# Designing an antibody Fv against a bacterial metallo-beta-lactamase domain

The target is a bacterial protein containing a metallo-beta-lactamase domain, and the sequence used may cover only that domain.

Target sequence: MSFSLTEAPGHTAGCVLLGVDYGGHPTINRLVFAGDVVFAGSVGRTDLPGGSPAQMKTTLRDVVLELSDSSALLPGHGEQTTMAEQRANNPYLQPGFLRN

Starting Fv, heavy and light variable domains: VH: QVQLVQSGAEVKKPGSSVKVSCKASGGTLSSMVIGWVRQAPGQGLEWVGSVIAYKGTTNYARKFQGRVTITADKSSNIAYMELTSLRFEDTAVYYCARESYQYEGSDGTAVPRFIYVWGQGTTVTVSS VL: QSALTQPPSASGSPGQSVTISCTGTYNNIGNGNPVSWYQQHAGKVPKLMIFEDNVQPSGVPDRFSGSKSGNTASLTVSGLQAEDEADYYCSSYDGSLDHLVFGGGTKLTVL

Backbone model:
Amino acid sequence: MSFSLTEAPGHTAGCVLLGVDYGGHPTINRLVFAGDVVFAGSVGRTDLPGGSPAQMKTTLRDVVLELSDSSALLPGHGEQTTMAEQRANNPYLQPGFLRN
Amino acid sequence: QVQLVQSGAEVKKPGSSVKVSCKASGGTLSSMVIGWVRQAPGQGLEWVGSVIAYKGTTNYARKFQGRVTITADKSSNIAYMELTSLRFEDTAVYYCARESYQYEGSDGTAVPRFIYVWGQGTTVTVSS
Amino acid sequence: QSALTQPPSASGSPGQSVTISCTGTYNNIGNGNPVSWYQQHAGKVPKLMIFEDNVQPSGVPDRFSGSKSGNTASLTVSGLQAEDEADYYCSSYDGSLDHLVFGGGTKLTVL
């Protein structure tokens, strides 16, 4: 079993992703507790105190998009999803939003 | 890759009801918020209502409360909008739409931000 | 009456720039809520052109740009082309109504 804690600033400077290996599903092999970083079809807002749009874009490019498609995403709010679905369909993970 | 495919055109009499279907493909309906937007001939876009599919929680524009029911059938991946007591001014194209939302407040209230997937529209004509 | 106010029409010549305004209230744009813009050709479904005030989704060229200041958002179409002739709608979340609202639409004519 592999456990990870990855810094994921943007919504706040202190946001993290918690990842654990998962063996209970034929196509999902990791659970990622995403907190307020990424949601089904959305991402955490960056306009509250302590938020940073620039940090969020870096986190989405360098951390979130590096997650495998076999990851389940368990957000702090809303329905669970998969990285495969979010990579394909989340408007905040597309080049138009992420380019500098 | 999500697509929303709607049922075909309807011609209805005043006082009757219409139920429009919206089938999601390329994604799981339970992860979506499905909104409904209508457009009368020559007019602008008008928000009708929405459903948060996994909860079944609905929100309706005030002018449609009491006449509209929006549902989501997670097992078939189909959302529905039913409009009752039809009037001539209900003649419009009805679009289902996937809303992007963001969570606000410490309790995580979900609020919509924009629409990023549109169904092809269903023409409803109310005529005697 | 629409919750967001747009001019009913706008026009420009090919190659020029045109700007369409969208004015709201403290319940929507003035509260800092993001603005989105939709293009609709006659007889077609609306298409998302801008979200988060100024972001182009995939497949939308950067000659479509958005901005926002105070209660007013703007869509600017530069390098105007004949195919840009369409209706344009702004939208934002309205906290008083607790749902998305739309502007009344602007018919853009390419001269």

The site consists mostly of loops, around F39–R45, H77–Q80 and P91–Q94, with helical residues such as E85, N89 and F97 alongside. Binder residues carry the prefix H: or L:, and target residues have none. Numbering runs sequentially along each chain and follows no antibody scheme.

All structures and binding changes here are computational predictions, not experimental observations. Each design is built from, and compared with, the parent sequence, meaning the best one so far.

## The Y92 patch and the E85 edge

L:F51→D replaces a framework phenylalanine that rests against P91, Y92 and F97. The design ranks far lower, and the model cannot place it reliably. Aspartate probably leaves this cluster of rings uncovered while bringing a charge into nonpolar surroundings.

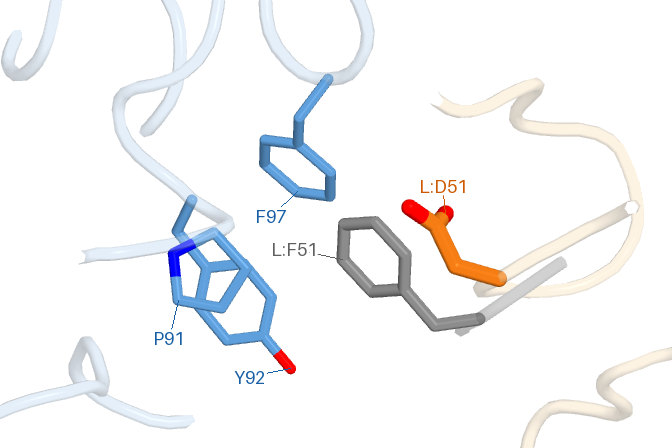
L:F51→D beside P91, Y92 and F97, with the old side chain in gray, the new one in orange and target residues in blue. Here and below, any dashes link polar atoms that lie close in one sampled model; the text counts only contacts that most of the models share.

H:S31→Y + H:R98→L changes a CDR-H1 serine that hydrogen-bonds to E85 and an arginine that only grazes N89. Predicted binding is essentially unchanged, so the parent stays. H:Y31 lies against A40, E79, T81 and E85, while H:L98 makes no lasting contact. The backbones of H:G26 and H:T28 gain hydrogen bonds to N89 and E85, respectively. The gains and losses may simply cancel.

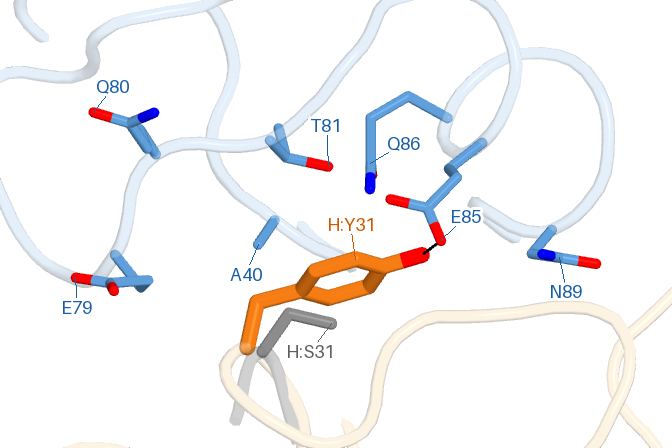
H:S31→Y among A40, E79, T81, E85 and neighboring residues.

H:S31→Y + L:E52→Y pairs the same serine substitution with replacement of a CDR-L2 glutamate that leans on Y92 and hydrogen-bonds to it. The result is a large predicted loss, with no dependable binding geometry. Since H:Y31 is tolerated in the previous pair, suspicion falls on L:Y52, which may crowd Y92, though it is not tested alone.

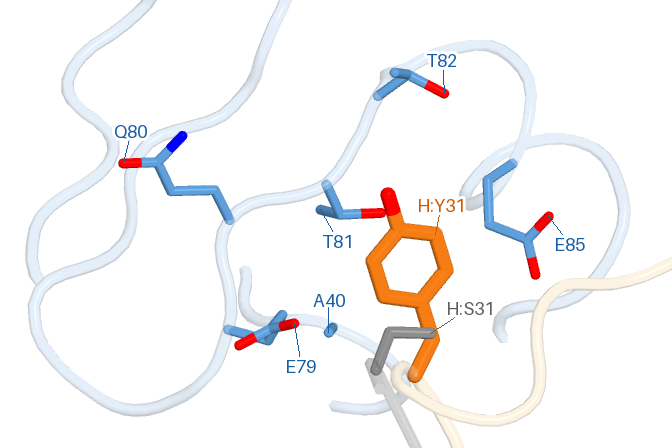
H:S31→Y near A40, E79–T82 and E85.

## CDR-H3 and the central loops

H:S100→D alters a serine that hydrogen-bonds to the backbone of G41. The design is predicted to bind far more weakly, and its position on the target is uncertain. A carboxylate cannot donate a hydrogen bond as the hydroxyl can, and it may be costly to bury here.

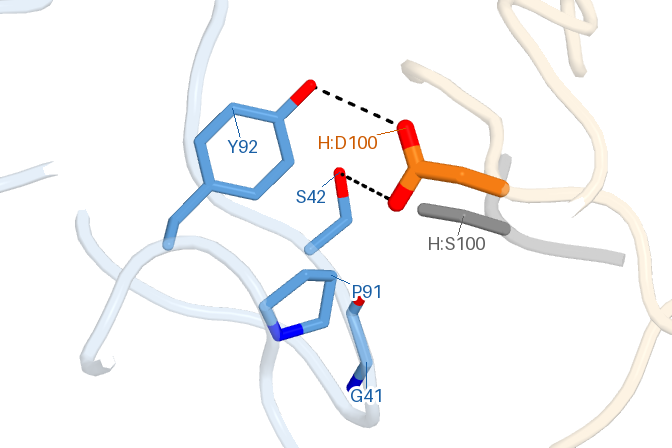
H:S100→D beside G41, S42, P91 and Y92.

H:Y103→D + H:F114→I removes two aromatic rings. The tyrosine sits against F39, H77 and G78 and hydrogen-bonds to the G78 backbone, while the phenylalanine covers P91 and Y92. This design underperforms badly in silico and yields no trustworthy complex. Lost ring packing is a plausible cause, but the blame cannot be divided between the substitutions.

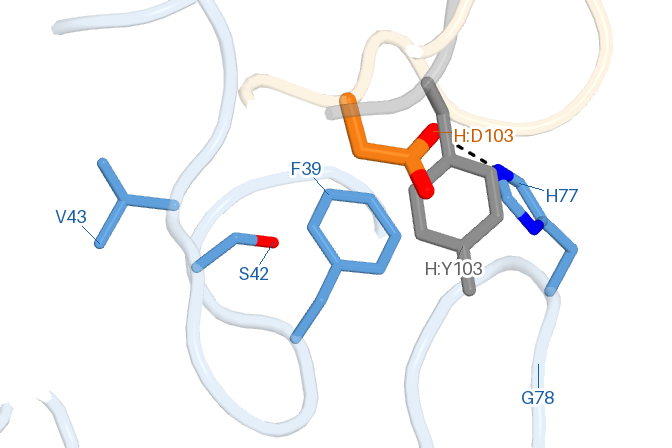
H:Y103→D near F39, S42, V43, H77 and G78.

## CDR-L2 and the Q94–F97 stretch

L:V55→Y enlarges a valine that touches G96 and F97. It ranks level with the parent and is not kept. The tyrosine retains F97 and reaches K57 with a hydrogen bond, but no longer rests on G96, apparently an even trade.

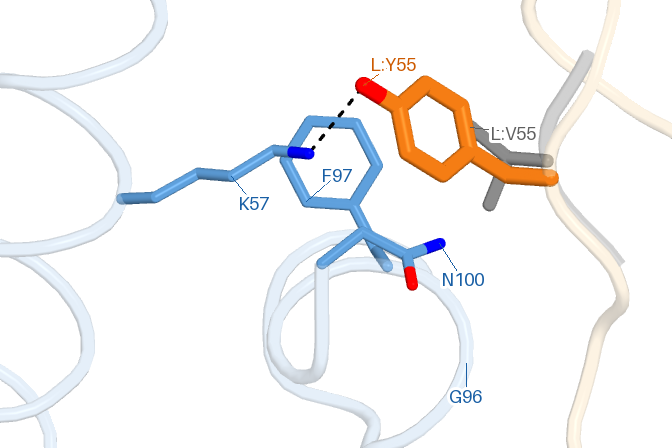
L:V55→Y with K57, G96, F97 and N100.

L:S58→R lengthens a serine that just brushes Q94 and P95. The substitution is predicted to boost binding, and this design becomes the parent sequence. L:R58 lies along Q94 and forms a backbone hydrogen bond with it. The long side chain likely fills space that serine leaves open, with no salt bridge involved.

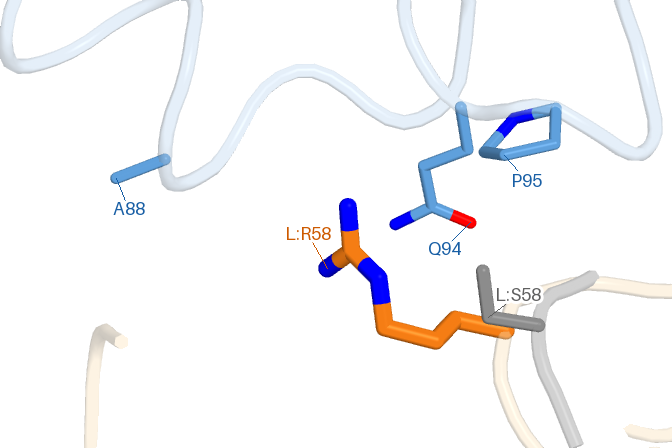
L:S58→R beside A88, Q94 and P95.

## The heavy-chain contacts from G41 to P91

H:T28→I + H:Y116→L changes a threonine in faint contact with E85 and a CDR-H3 tyrosine set against P91. The design ranks lower and is dropped. H:I28 has no persistent contact, H:L116 still meets P91, and L:R58 loses its hold on Q94. That loss on the other chain suggests a shift in how the Fv sits, which either substitution could cause.

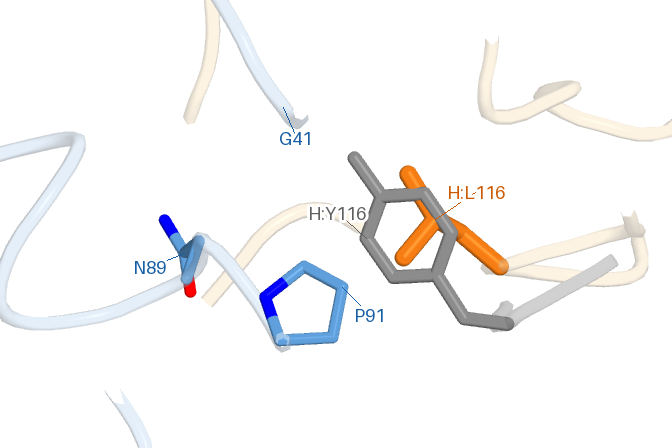
H:Y116→L near G41, N89 and P91.

H:S100→F + H:Y103→S replaces the serine bonded to the G41 backbone and the tyrosine resting on F39 and H77. The pair is predicted to diminish binding sharply, and no convincing arrangement emerges. Phenylalanine lacks the hydroxyl and may be too bulky, while serine probably cannot cover the target's rings. Either could suffice.

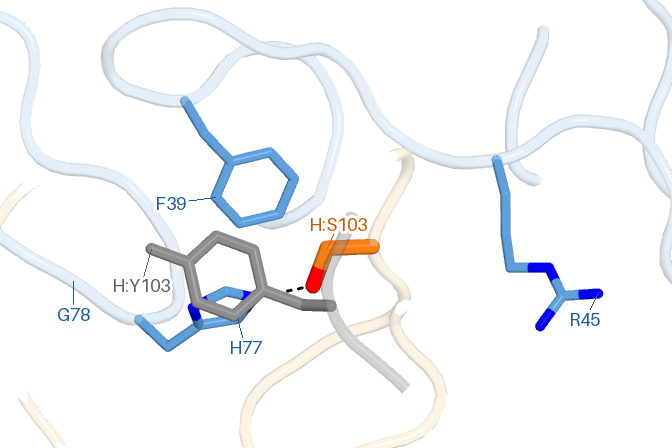
H:Y103→S near F39, R45, H77 and G78.

H:Y101→P changes a CDR-H3 residue whose contact in the parent is a backbone hydrogen bond to S42. The design outperforms the parent in silico and takes its place. Proline keeps that bond and nestles against S42. Further along the loop, H:R113 now lies against Y92 and hydrogen-bonds to both Y92 and the V43 backbone. Proline restricts backbone rotation, so it may hold CDR-H3 in a shape that suits these contacts.

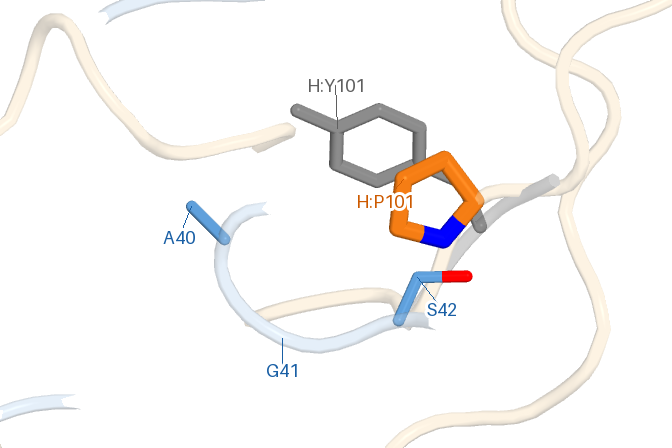
H:Y101→P beside A40, G41 and S42.

H:Y116→L, now on its own, again replaces the tyrosine against P91. It is predicted to bind more weakly and is set aside. Leucine still touches P91, and H:S30 gains contact with E79, so the contacts alone do not explain the drop. A flat aromatic face may fit proline better than a branched side chain does, which would also help account for the earlier pair with H:T28→I.

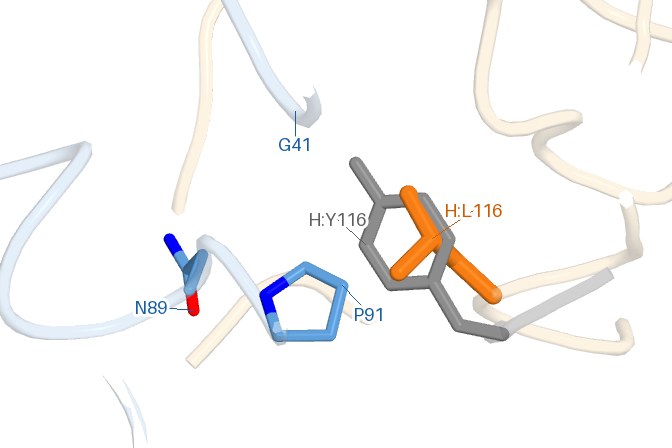
H:Y116→L with G41, N89 and P91.

H:Q102→W swaps a glutamine lying against R45 for tryptophan. There is no appreciable predicted change, and glutamine stays. The indole also lies against R45. Although aromatic rings can pair well with arginine, the extra surface seems to add nothing here.

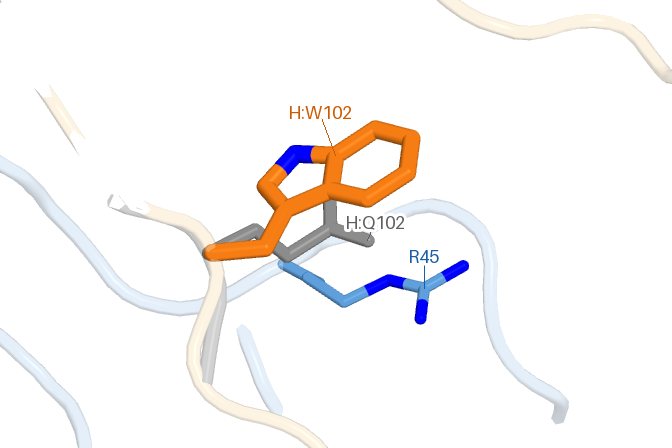
H:Q102→W next to R45.

H:S100→G strips away the side chain that bonds to the G41 backbone. The predicted loss is large, and the model settles on no clear complex. Glycine adds neither bulk nor charge, so the missing hydroxyl is the simplest explanation shared with the aspartate and phenylalanine designs. Extra loop flexibility may contribute too.

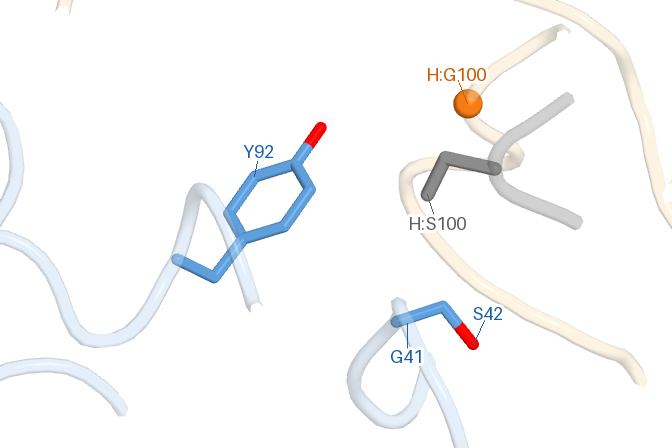
H:S100→G near G41, S42 and Y92.

## The flanks at R45, F97 and E79

H:E104→D + L:V55→P shortens a glutamate that forms a salt bridge with R45 and replaces the valine against G96 and F97. The design is predicted to bind more tightly, and both substitutions enter the parent sequence. H:D104 only skims R45, and L:P55 retains F97 alone. The contacts do not explain the gain. Proline may steady CDR-L2, or aspartate may let CDR-H3 settle differently, but neither is isolated.

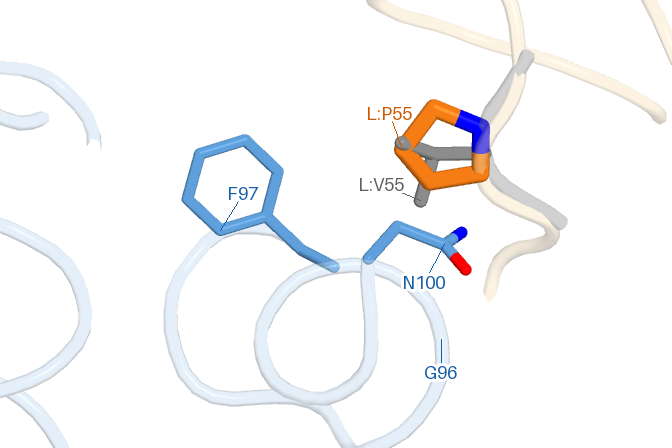
L:V55→P beside G96, F97 and N100.

H:S31→D + H:R113→P changes a serine now only loosely touching A40, E79, Q80 and E85, along with the arginine bonded to Y92 and the V43 backbone. It ranks far below the parent. H:D31 sits near the like charge of E79, and H:P113 makes no stable contact. Hydrogen bonds from H:Y54 to the G78 backbone and from L:R58 to the A88 backbone also disappear. Repulsion and the loss of the arginine's bonds could both contribute.

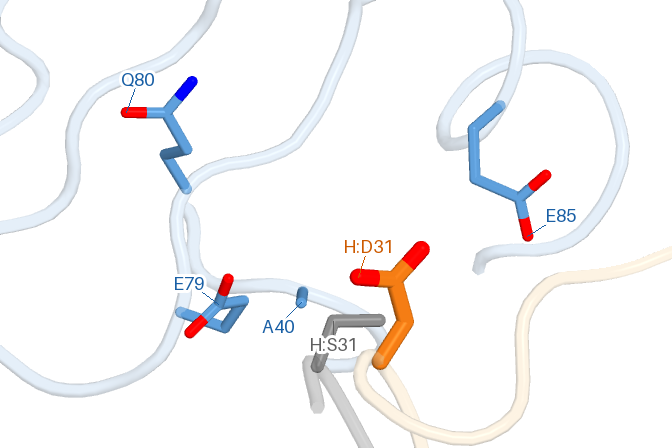
H:S31→D near A40, E79, Q80 and E85.

H:S30→A trims a CDR-H1 serine that scarcely reaches E79. The ranking holds steady, and the parent is retained. Alanine makes the same marginal contact, suggesting that this hydroxyl contributes little.

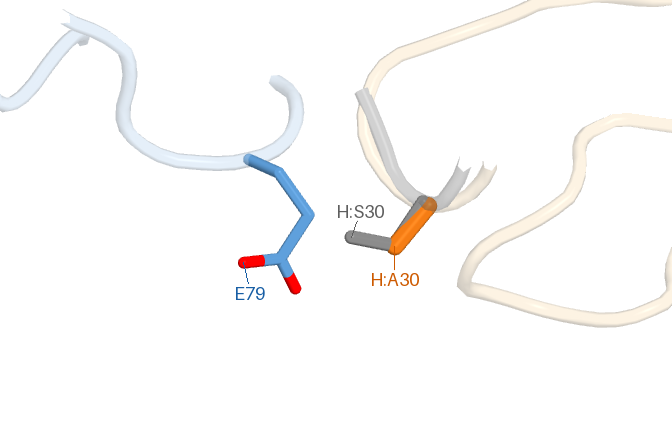
H:S30→A next to E79.

H:S30→R + L:F51→R replaces that same serine and the phenylalanine against P91, Y92 and F97. The design is predicted to bind much more weakly, with no reliable placement. As with aspartate at L:51, a charged group probably suits the ring cluster poorly, although a contribution from H:R30 cannot be excluded.

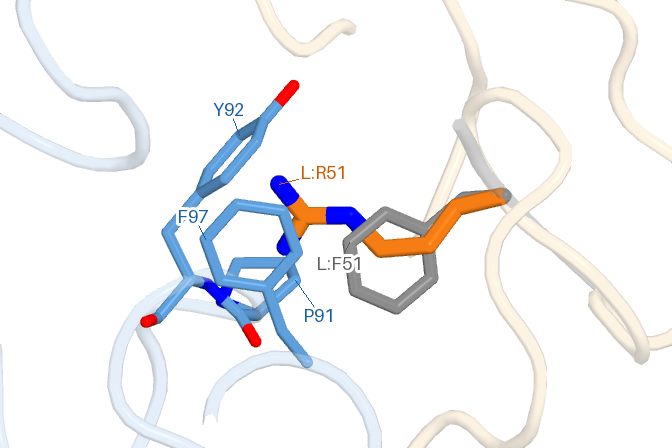
L:F51→R, overlaid on the earlier design's pose, with P91, Y92 and F97.

## What the target asks of a binder

The best design carries L:S58→R, H:Y101→P and H:E104→D + L:V55→P. It ranks far higher than the starting Fv, and its predicted interface is moderately confident.

Final sequence: VH: QVQLVQSGAEVKKPGSSVKVSCKASGGTLSSMVIGWVRQAPGQGLEWVGSVIAYKGTTNYARKFQGRVTITADKSSNIAYMELTSLRFEDTAVYYCARESPQYDGSDGTAVPRFIYVWGQGTTVTVSS VL: QSALTQPPSASGSPGQSVTISCTGTYNNIGNGNPVSWYQQHAGKVPKLMIFEDNPQPRGVPDRFSGSKSGNTASLTVSGLQAEDEADYYCSSYDGSLDHLVFGGGTKLTVL

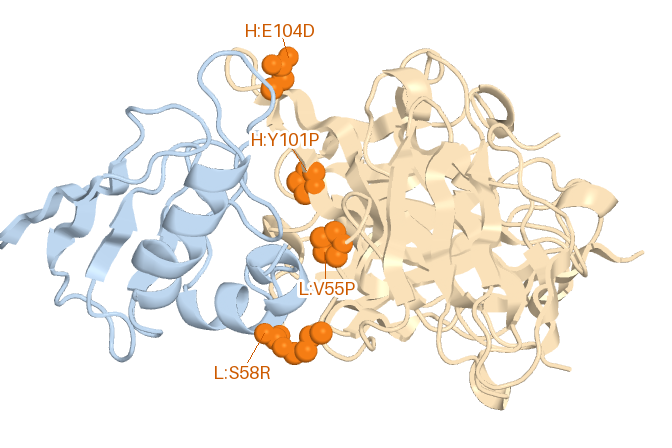
The final complex, with the target in pale blue, the binder in pale orange and side chains that differ from the start as orange spheres.

The predictions favor aromatic cover over the P91, Y92 and F97 patch, supplied by L:F51, H:F114 and H:Y116. H:Y103 does similar work on F39 and H77. The evidence is most direct for L:F51 and H:Y116, since the other two change only in pairs. L:E52 and H:R113 hydrogen-bond to Y92 and also look worth keeping, with the same caveat.

Along the G41–V43 loop, the predictions favor a small hydroxyl-bearing serine at H:100 and a rigid proline at H:101. At the edge, a long arginine at L:58 reaches Q94 and the A88 backbone. H:D104 and L:P55 are favored together, even without the R45 salt bridge.

H:S30 tolerates alanine, H:Q102 tryptophan and L:V55 tyrosine, all without predicted gain. The modelled results argue against putting charge at L:51, removing the H:100 hydroxyl, trading interface rings for smaller side chains and, less certainly, placing an acid beside E79.